The target is the putative uridine kinase C227.14 from Schizosaccharomyces pombe: MALQVDAPDVSSYDELYNRAVELLKHQQRVLIGLAGGPGSGKSTLCAILAKAWNERFGSEIVKIIPMDGFHYSLEELDRFDNPEKARALRGAEWTFDADLFYSLVRLMKKITDRELYAPSFDHAIGDPVVDDICVEPKNRILIFEGNYLLLNKPPWSDACKLYDIKAYLPVEHSVARARVAHRHLVSGLCATEEEAIERTDRNDMINLTFVEKNMVTPDIVLQQLRLKTVKTSSL

The starting binder is a nanobody, numbered sequentially along its chain: QWQLVESGGGLVQAGGSLRLSCTASGFTFRRYYMGWYRQTAGNEREWVAFITWGGKTTYADSVKGRFTISRDNAKNTVYLQMNSLKPEDTAVYYCAKIRYETGSFDYWGQGTPVTVSS

Computed backbone of the complex, before any changes:
Amino acid sequence: MALQVDAPDVSSYDELYNRAVELLKHQQRVLIGLAGGPGSGKSTLCAILAKAWNERFGSEIVKIIPMDGFHYSLEELDRFDNPEKARALRGAEWTFDADLFYSLVRLMKKITDRELYAPSFDHAIGDPVVDDICVEPKNRILIFEGNYLLLNKPPWSDACKLYDIKAYLPVEHSVARARVAHRHLVSGLCATEEEAIERTDRNDMINLTFVEKNMVTPDIVLQQLRLKTVKTSSL
Amino acid sequence: QWQLVESGGGLVQAGGSLRLSCTASGFTFRRYYMGWYRQTAGNEREWVAFITWGGKTTYADSVKGRFTISRDNAKNTVYLQMNSLKPEDTAVYYCAKIRYETGSFDYWGQGTPVTVSS
Repeated sequence: MALQVDAPDVSSYDELYNRAVELLKHQQRVLIGLAGGPGSGKSTLCAILAKAWNERFGSEIVKIIPMDGFHYSLEELDRFDNPEKARALRGAEWTFDADLFYSLVRLMKKITDRELYAPSFDHAIGDPVVDDICVEPKNRILIFEGNYLLLNKPPWSDACKLYDIKAYLPVEHSVARARVAHRHLVSGLCATEEEAIERTDRNDMINLTFVEKNMVTPDIVLQQLRLKTVKTSSL
Repeated sequence: QWQLVESGGGLVQAGGSLRLSCTASGFTFRRYYMGWYRQTAGNEREWVAFITWGGKTTYADSVKGRFTISRDNAKNTVYLQMNSLKPEDTAVYYCAKIRYETGSFDYWGQGTPVTVSS
């Protein structure tokens, strides 16, 4: 008995894939800057693409480096002039260590023959984990993903000069708002749906609008991930 | 203006150990990858080890298992513990700071000489 299940339709991203593969013919490492505002689904998309592309290559040629590992830690935010505001507005551009991010992009572009490390963000702890992501020479395609990767403001805009491909994942505001509010409720950040919506409007939706109004021109504008029905072998 | 000052070099018998130190000033030390290079007479400097700002380490194959790089951010100091020294480890050892603009470790100090006798 054959079953039909829904699976991600990665063929919509073949242009991005083909550009990256063509560049690999001429350089050891390809950097992709993949931006999208809060609630765009960029993290989920990147994970799906990395899995599909690594399976196609038969090795871990793709490594994802999320920008969220570059949040200032809660301890660092507590040293800001207004720590309560910094914590309340965490996720705004100025709550990330953009200089360190740019420095690491420069390093990843230049050193391709040894292991390098990037931070991650642990959502259970609510803070960065130093040196949690290992980038190896075999990781020839690096996907940096985050809200502000294409922001037209230094040093984010300086990092844009180093990406081989600038990709943007737009999202309708009503979709983003619903996704982010749901995430706040499910994660326990907010106790009620009303609280989650209010927080989303006061923080995340402002950040989304800021990104949309202040970004450099991307090389590729991506579509939202779609599903397609596929047949599976017998269970 | 930034400065890197190496120390701890000297003469040691094969199989012995030395600990090199490098004290840094004039930059935000904890935000820089640091490394050690060495140079023998008539040759280019060769990479030995580097350490991330969070303490992850990477070594050249010729020293792996024998040398350990470490850092103390409170003291703005990077170390190289060299064990099981061999005559081929004889070199001037340089502490290095990453230059992010180029991705190269091309900011280094005056060096500290190490001689390993058989």

The site to watch is a target helix carrying Leu100, Leu104, Arg106 and Leu107, and the stretch from Arg114 to Pro119 that follows it, with Phe70 and Asp131 nearby. All structures and outcomes here are model predictions, not experimental results.

We begin with W53V in CDR2 and Y100A in CDR3. The starting nanobody has no reliable placement on the target, so neither aromatic has contacts we can assign. With the start as the baseline, the pair lowers predicted affinity and is dropped. The variant cannot be placed either, which leaves no structural explanation.

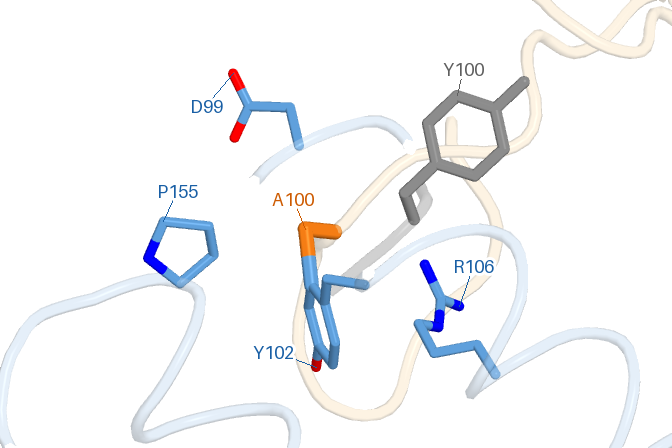
Y100A, with the old binder laid onto the new pose, shows the old side chain in gray, the new in orange, and target Asp99, Tyr102, Arg106 and Pro155 in blue. Here and below, any dashes link polar atoms that lie close in one sampled model; the text counts only contacts that most of the models share.

Next come R30S and Y33L, both in CDR1, again with no old contacts to go on. Their predicted effect on binding, judged against the running best, is a reduction, so the start stays. The docking remains too uncertain to say why.

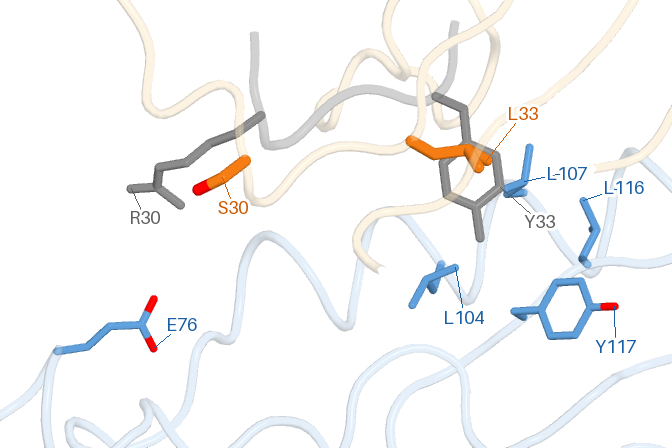
Y33L and R30S are shown with target Glu76, Leu104, Leu107, Leu116 and Tyr117.

Step three pairs R30S with W53L on the same unplaced binder. Under these mutations the modelled interface becomes stronger, and both are carried forward. A pose emerges in which binder Leu53 grazes target Leu100, Val130 and Asp131, while Ser30 makes no lasting contact. Such light contacts hardly explain the gain, and neither mutation can take the credit alone.

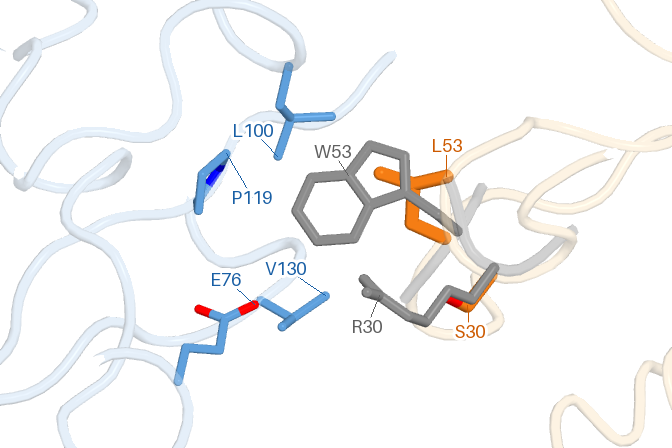
W53L and R30S are shown with target Glu76, Leu100, Pro119 and Val130.

L53W now returns tryptophan to that grazing position, and R99P replaces a CDR3 arginine that has no steady partner. For this variant we'd expect stronger binding than the running best's, and it takes over. The pose shifts, setting binder Trp53 against target Leu100, Leu104 and Pro119, and binder Pro99 against target Arg106 and Leu107. Binder Phe50 and Thr58 reach target Ile111 and Arg114 respectively. In exchange, binder Gly55 loses its backbone hydrogen bond to target Asp131, and binder Ile98 and Tyr100 loosen from the helix. The indole probably covers the leucine patch better, and proline may stiffen CDR3, but their contributions cannot be separated.

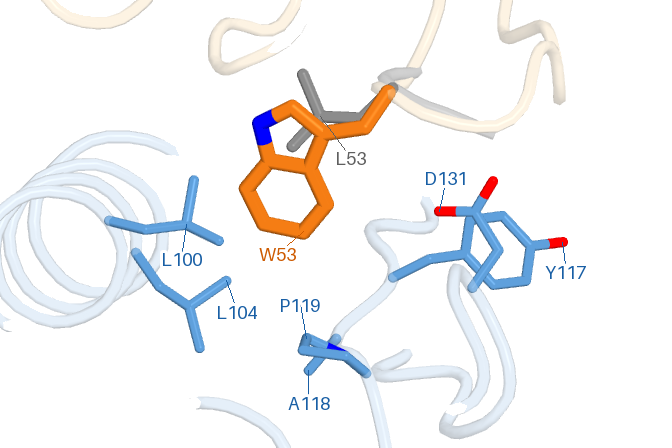
L53W is shown with target Leu100, Leu104, Tyr117, Pro119 and Asp131.

Y100F removes the hydroxyl from binder Tyr100, which only brushes target Arg106 and Lys110. With it included, the binder is predicted to underperform the running best, so tyrosine stays. Backbone hydrogen bonds form from binder Phe100 to target Arg106 and from binder Gly55 to target Asp131, but binder Trp53 leaves target Pro119 and binder Thr58 leaves target Arg114. The lost packing may outweigh the new bonds.

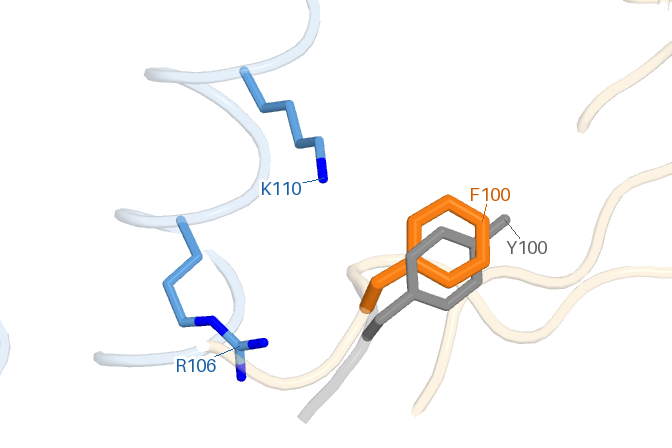
Y100F is shown with target Arg106 and Lys110.

Step six makes P99R and G103S in CDR3, where the proline rests on target Arg106 and Leu107 and the glycine has no regular contact. Relative to the running best, the pair sharply lowers predicted affinity and is discarded. No dependable pose survives. An arginine beside target Arg106 could be repelled, or the loop may need glycine's flexibility.

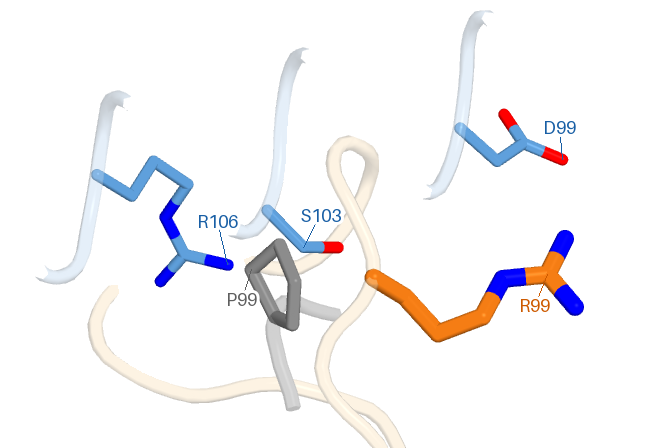
P99R is shown with target Asp99, Ser103 and Arg106, the old binder laid onto the new pose.

P99R is then combined with K56R, changing both that proline and a CDR2 lysine that lies against target Tyr117 and Asp131. The computed effect on binding is a large reduction, and the running best stands. The binder again loses its placement. Suspicion falls on the shared P99R, although a broader guanidinium at binder position 56 could also fit poorly.

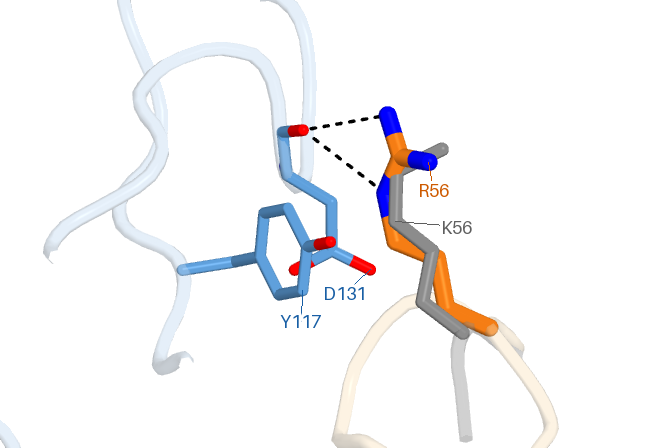
K56R is shown with target Tyr117 and Asp131.

Y33W comes alone. Binder Tyr33 sits against target Leu107 and Leu116 and hydrogen-bonds to the backbone of target Tyr117. Under this mutation the predicted interface becomes far weaker, and tyrosine is kept. There is no trustworthy pose to inspect, but tryptophan lacks the hydroxyl and is probably too bulky for the space.

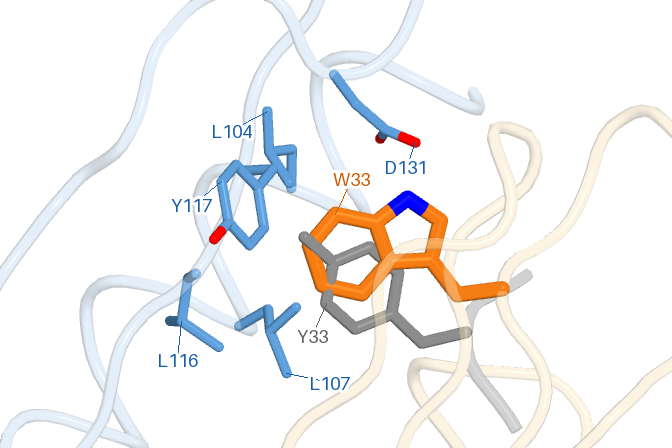
Y33W is shown with target Leu104, Leu107, Leu116, Tyr117 and Asp131.

P99H puts histidine in place of the proline resting on target Arg106 and Leu107. For this variant we'd expect slightly stronger binding, and it becomes the running best. Binder His99 itself holds no steady contact. However, binder Ile98 regains target Leu107, binder Gly55 bonds to target Asp131 again, and binder Trp53 trades target Pro119 for Phe70. Binder Phe50 and Thr52 lose their packing on target Ile111 and Tyr117 respectively. Releasing the proline's constraint may let the neighbouring residues settle a little better.

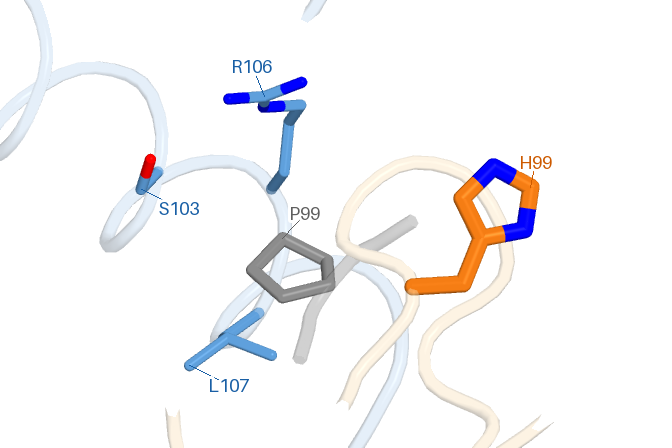
P99H is shown with target Ser103, Arg106 and Leu107.

Step ten joins K56T, at the lysine against target Tyr117 and Asp131, with H99R at the unengaged histidine. With both included, the binder is expected to fall far short of the running best, and neither is kept. The pose becomes uncertain. A short, branched threonine may not match lysine's reach along the target's tyrosine ring, though the arginine confounds that reading.

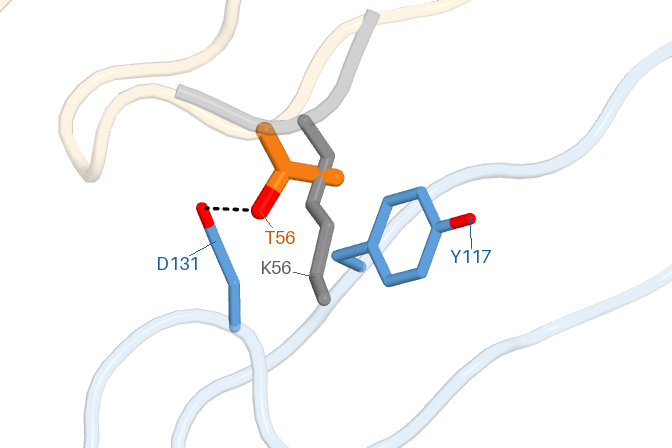
K56T is shown with target Tyr117 and Asp131.

K97T and H99R alter two CDR3 residues, neither in steady contact with the target. Against the running best, they greatly lower predicted affinity and are set aside. The binder no longer docks convincingly. Lost contacts cannot account for this, so perhaps the loop changes shape.

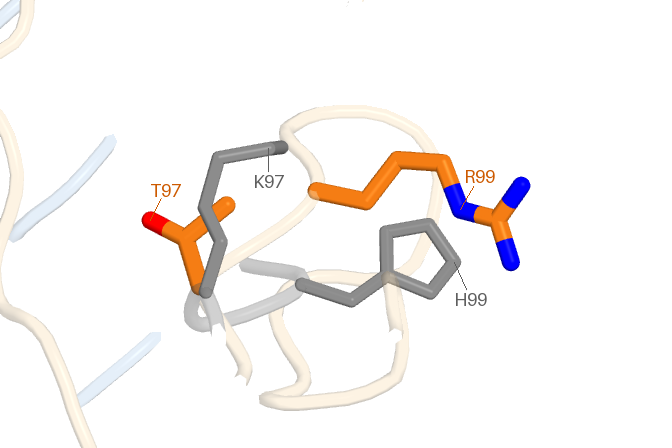
H99R and K97T are shown, with no target residue close enough to draw.

Y32N accompanies H99R next, replacing a CDR1 tyrosine that likewise has no consistent target partner. The modelled effect on binding is a large reduction, leaving the running best unchanged. No clear pose is found. The ring might support the binder's own loops, but the interface offers no explanation.

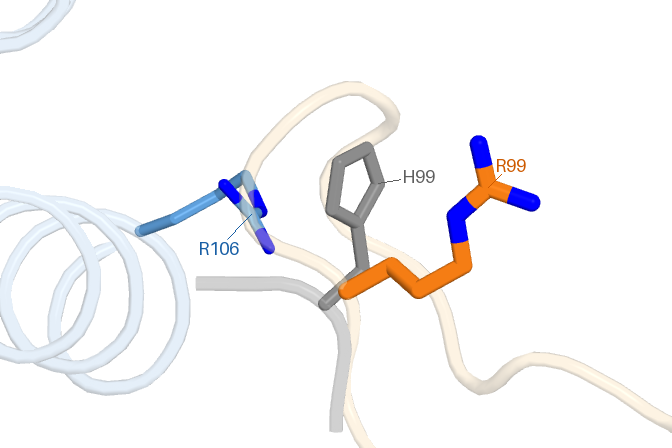
H99R is shown with target Arg106, the old binder laid onto the new pose.

H99S changes only the unengaged histidine. Under it the predicted interface becomes weaker, so histidine stays. Serine makes no steady contact either, which suggests that this position acts indirectly, perhaps through CDR3 conformation.

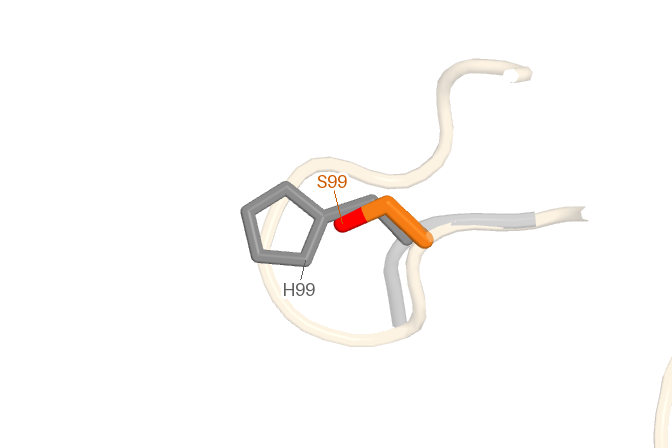
H99S is shown, with no target residue near enough to appear.

G54H and G103W put large rings on two binder glycines. Gly54 in CDR2 hydrogen-bonds through its backbone to target Asp131, while Gly103 skims target Lys110 and Ile111. For this variant we'd expect far weaker binding than the running best's, and it is dropped. It has no reliable pose. Histidine may distort the turn that meets the aspartate, or tryptophan may crowd the interface.

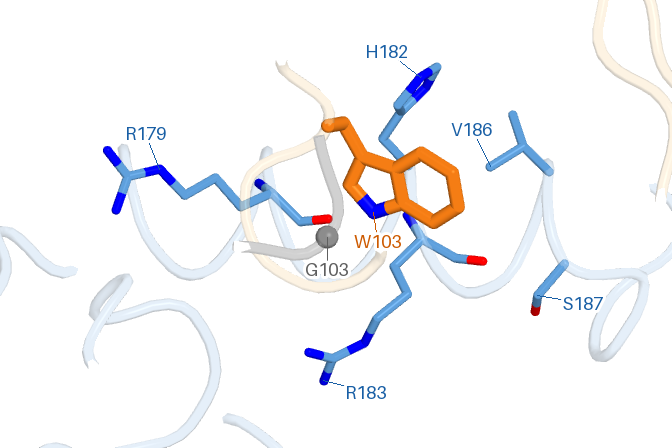
G103W is shown with target Arg179, His182, Arg183, Val186 and Ser187, the old binder laid onto the new pose.

Step fifteen combines T58N, at a CDR2 threonine lightly touching target Glu115, with H99R at the unengaged histidine. With these included, the binder is predicted to outbind the running best, and both are kept. Binder Asn58 hydrogen-bonds to the backbone of target Glu115, while Arg99 has no steady contact. The amide's longer reach is a plausible cause, though it is not tested alone. Arginine is evidently tolerated at binder position 99, so its earlier setbacks probably depend on the accompanying residues.

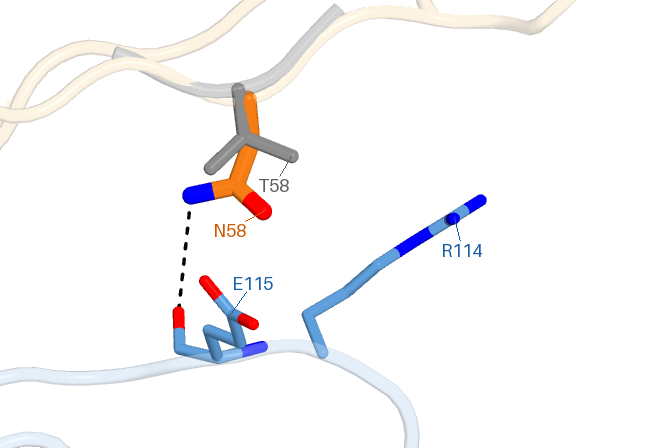
T58N is shown with target Arg114 and Glu115.

That variant is the overall best: QWQLVESGGGLVQAGGSLRLSCTASGFTFSRYYMGWYRQTAGNEREWVAFITWGGKTNYADSVKGRFTISRDNAKNTVYLQMNSLKPEDTAVYYCAKIRYETGSFDYWGQGTPVTVSS

It differs from the start only by R30S and T58N, yet is predicted to bind far better, with moderate confidence in the modelled interface.

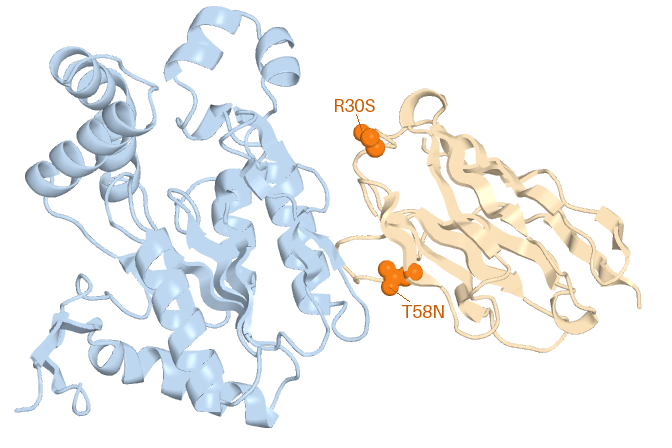
The final complex is shown with the target in pale blue, the binder in pale orange, and side chains that differ from the start as orange spheres.

The predictions favor a hydrophobic centre with polar anchors around it. Binder Trp53 supplies a broad ring over target Phe70, Leu100 and Leu104, while binder Tyr33, Ile98 and Tyr100 gather on target Leu107. Binder Trp47 and Phe50 lie against target Arg114, with Phe50 also covering target Leu116. CDR2 holds target Asp131 through Thr52 and the backbones of Gly54 and Gly55, lays the long Lys56 against target Tyr117, and reaches the backbone of target Glu115 with Asn58. Binder Arg31 and Glu101 add salt bridges to target Asp97 and Arg106 respectively, though neither is varied.

On the binder, the predictions favor keeping tyrosine over tryptophan at 33 and over phenylalanine at 100. Position 99 depends on context, with serine faring worse than histidine. Less firmly, because the mutations come in pairs, they favor serine at 30 and argue against replacing Tyr32, Lys56 or Lys97, or adding bulk at Gly54 and Gly103.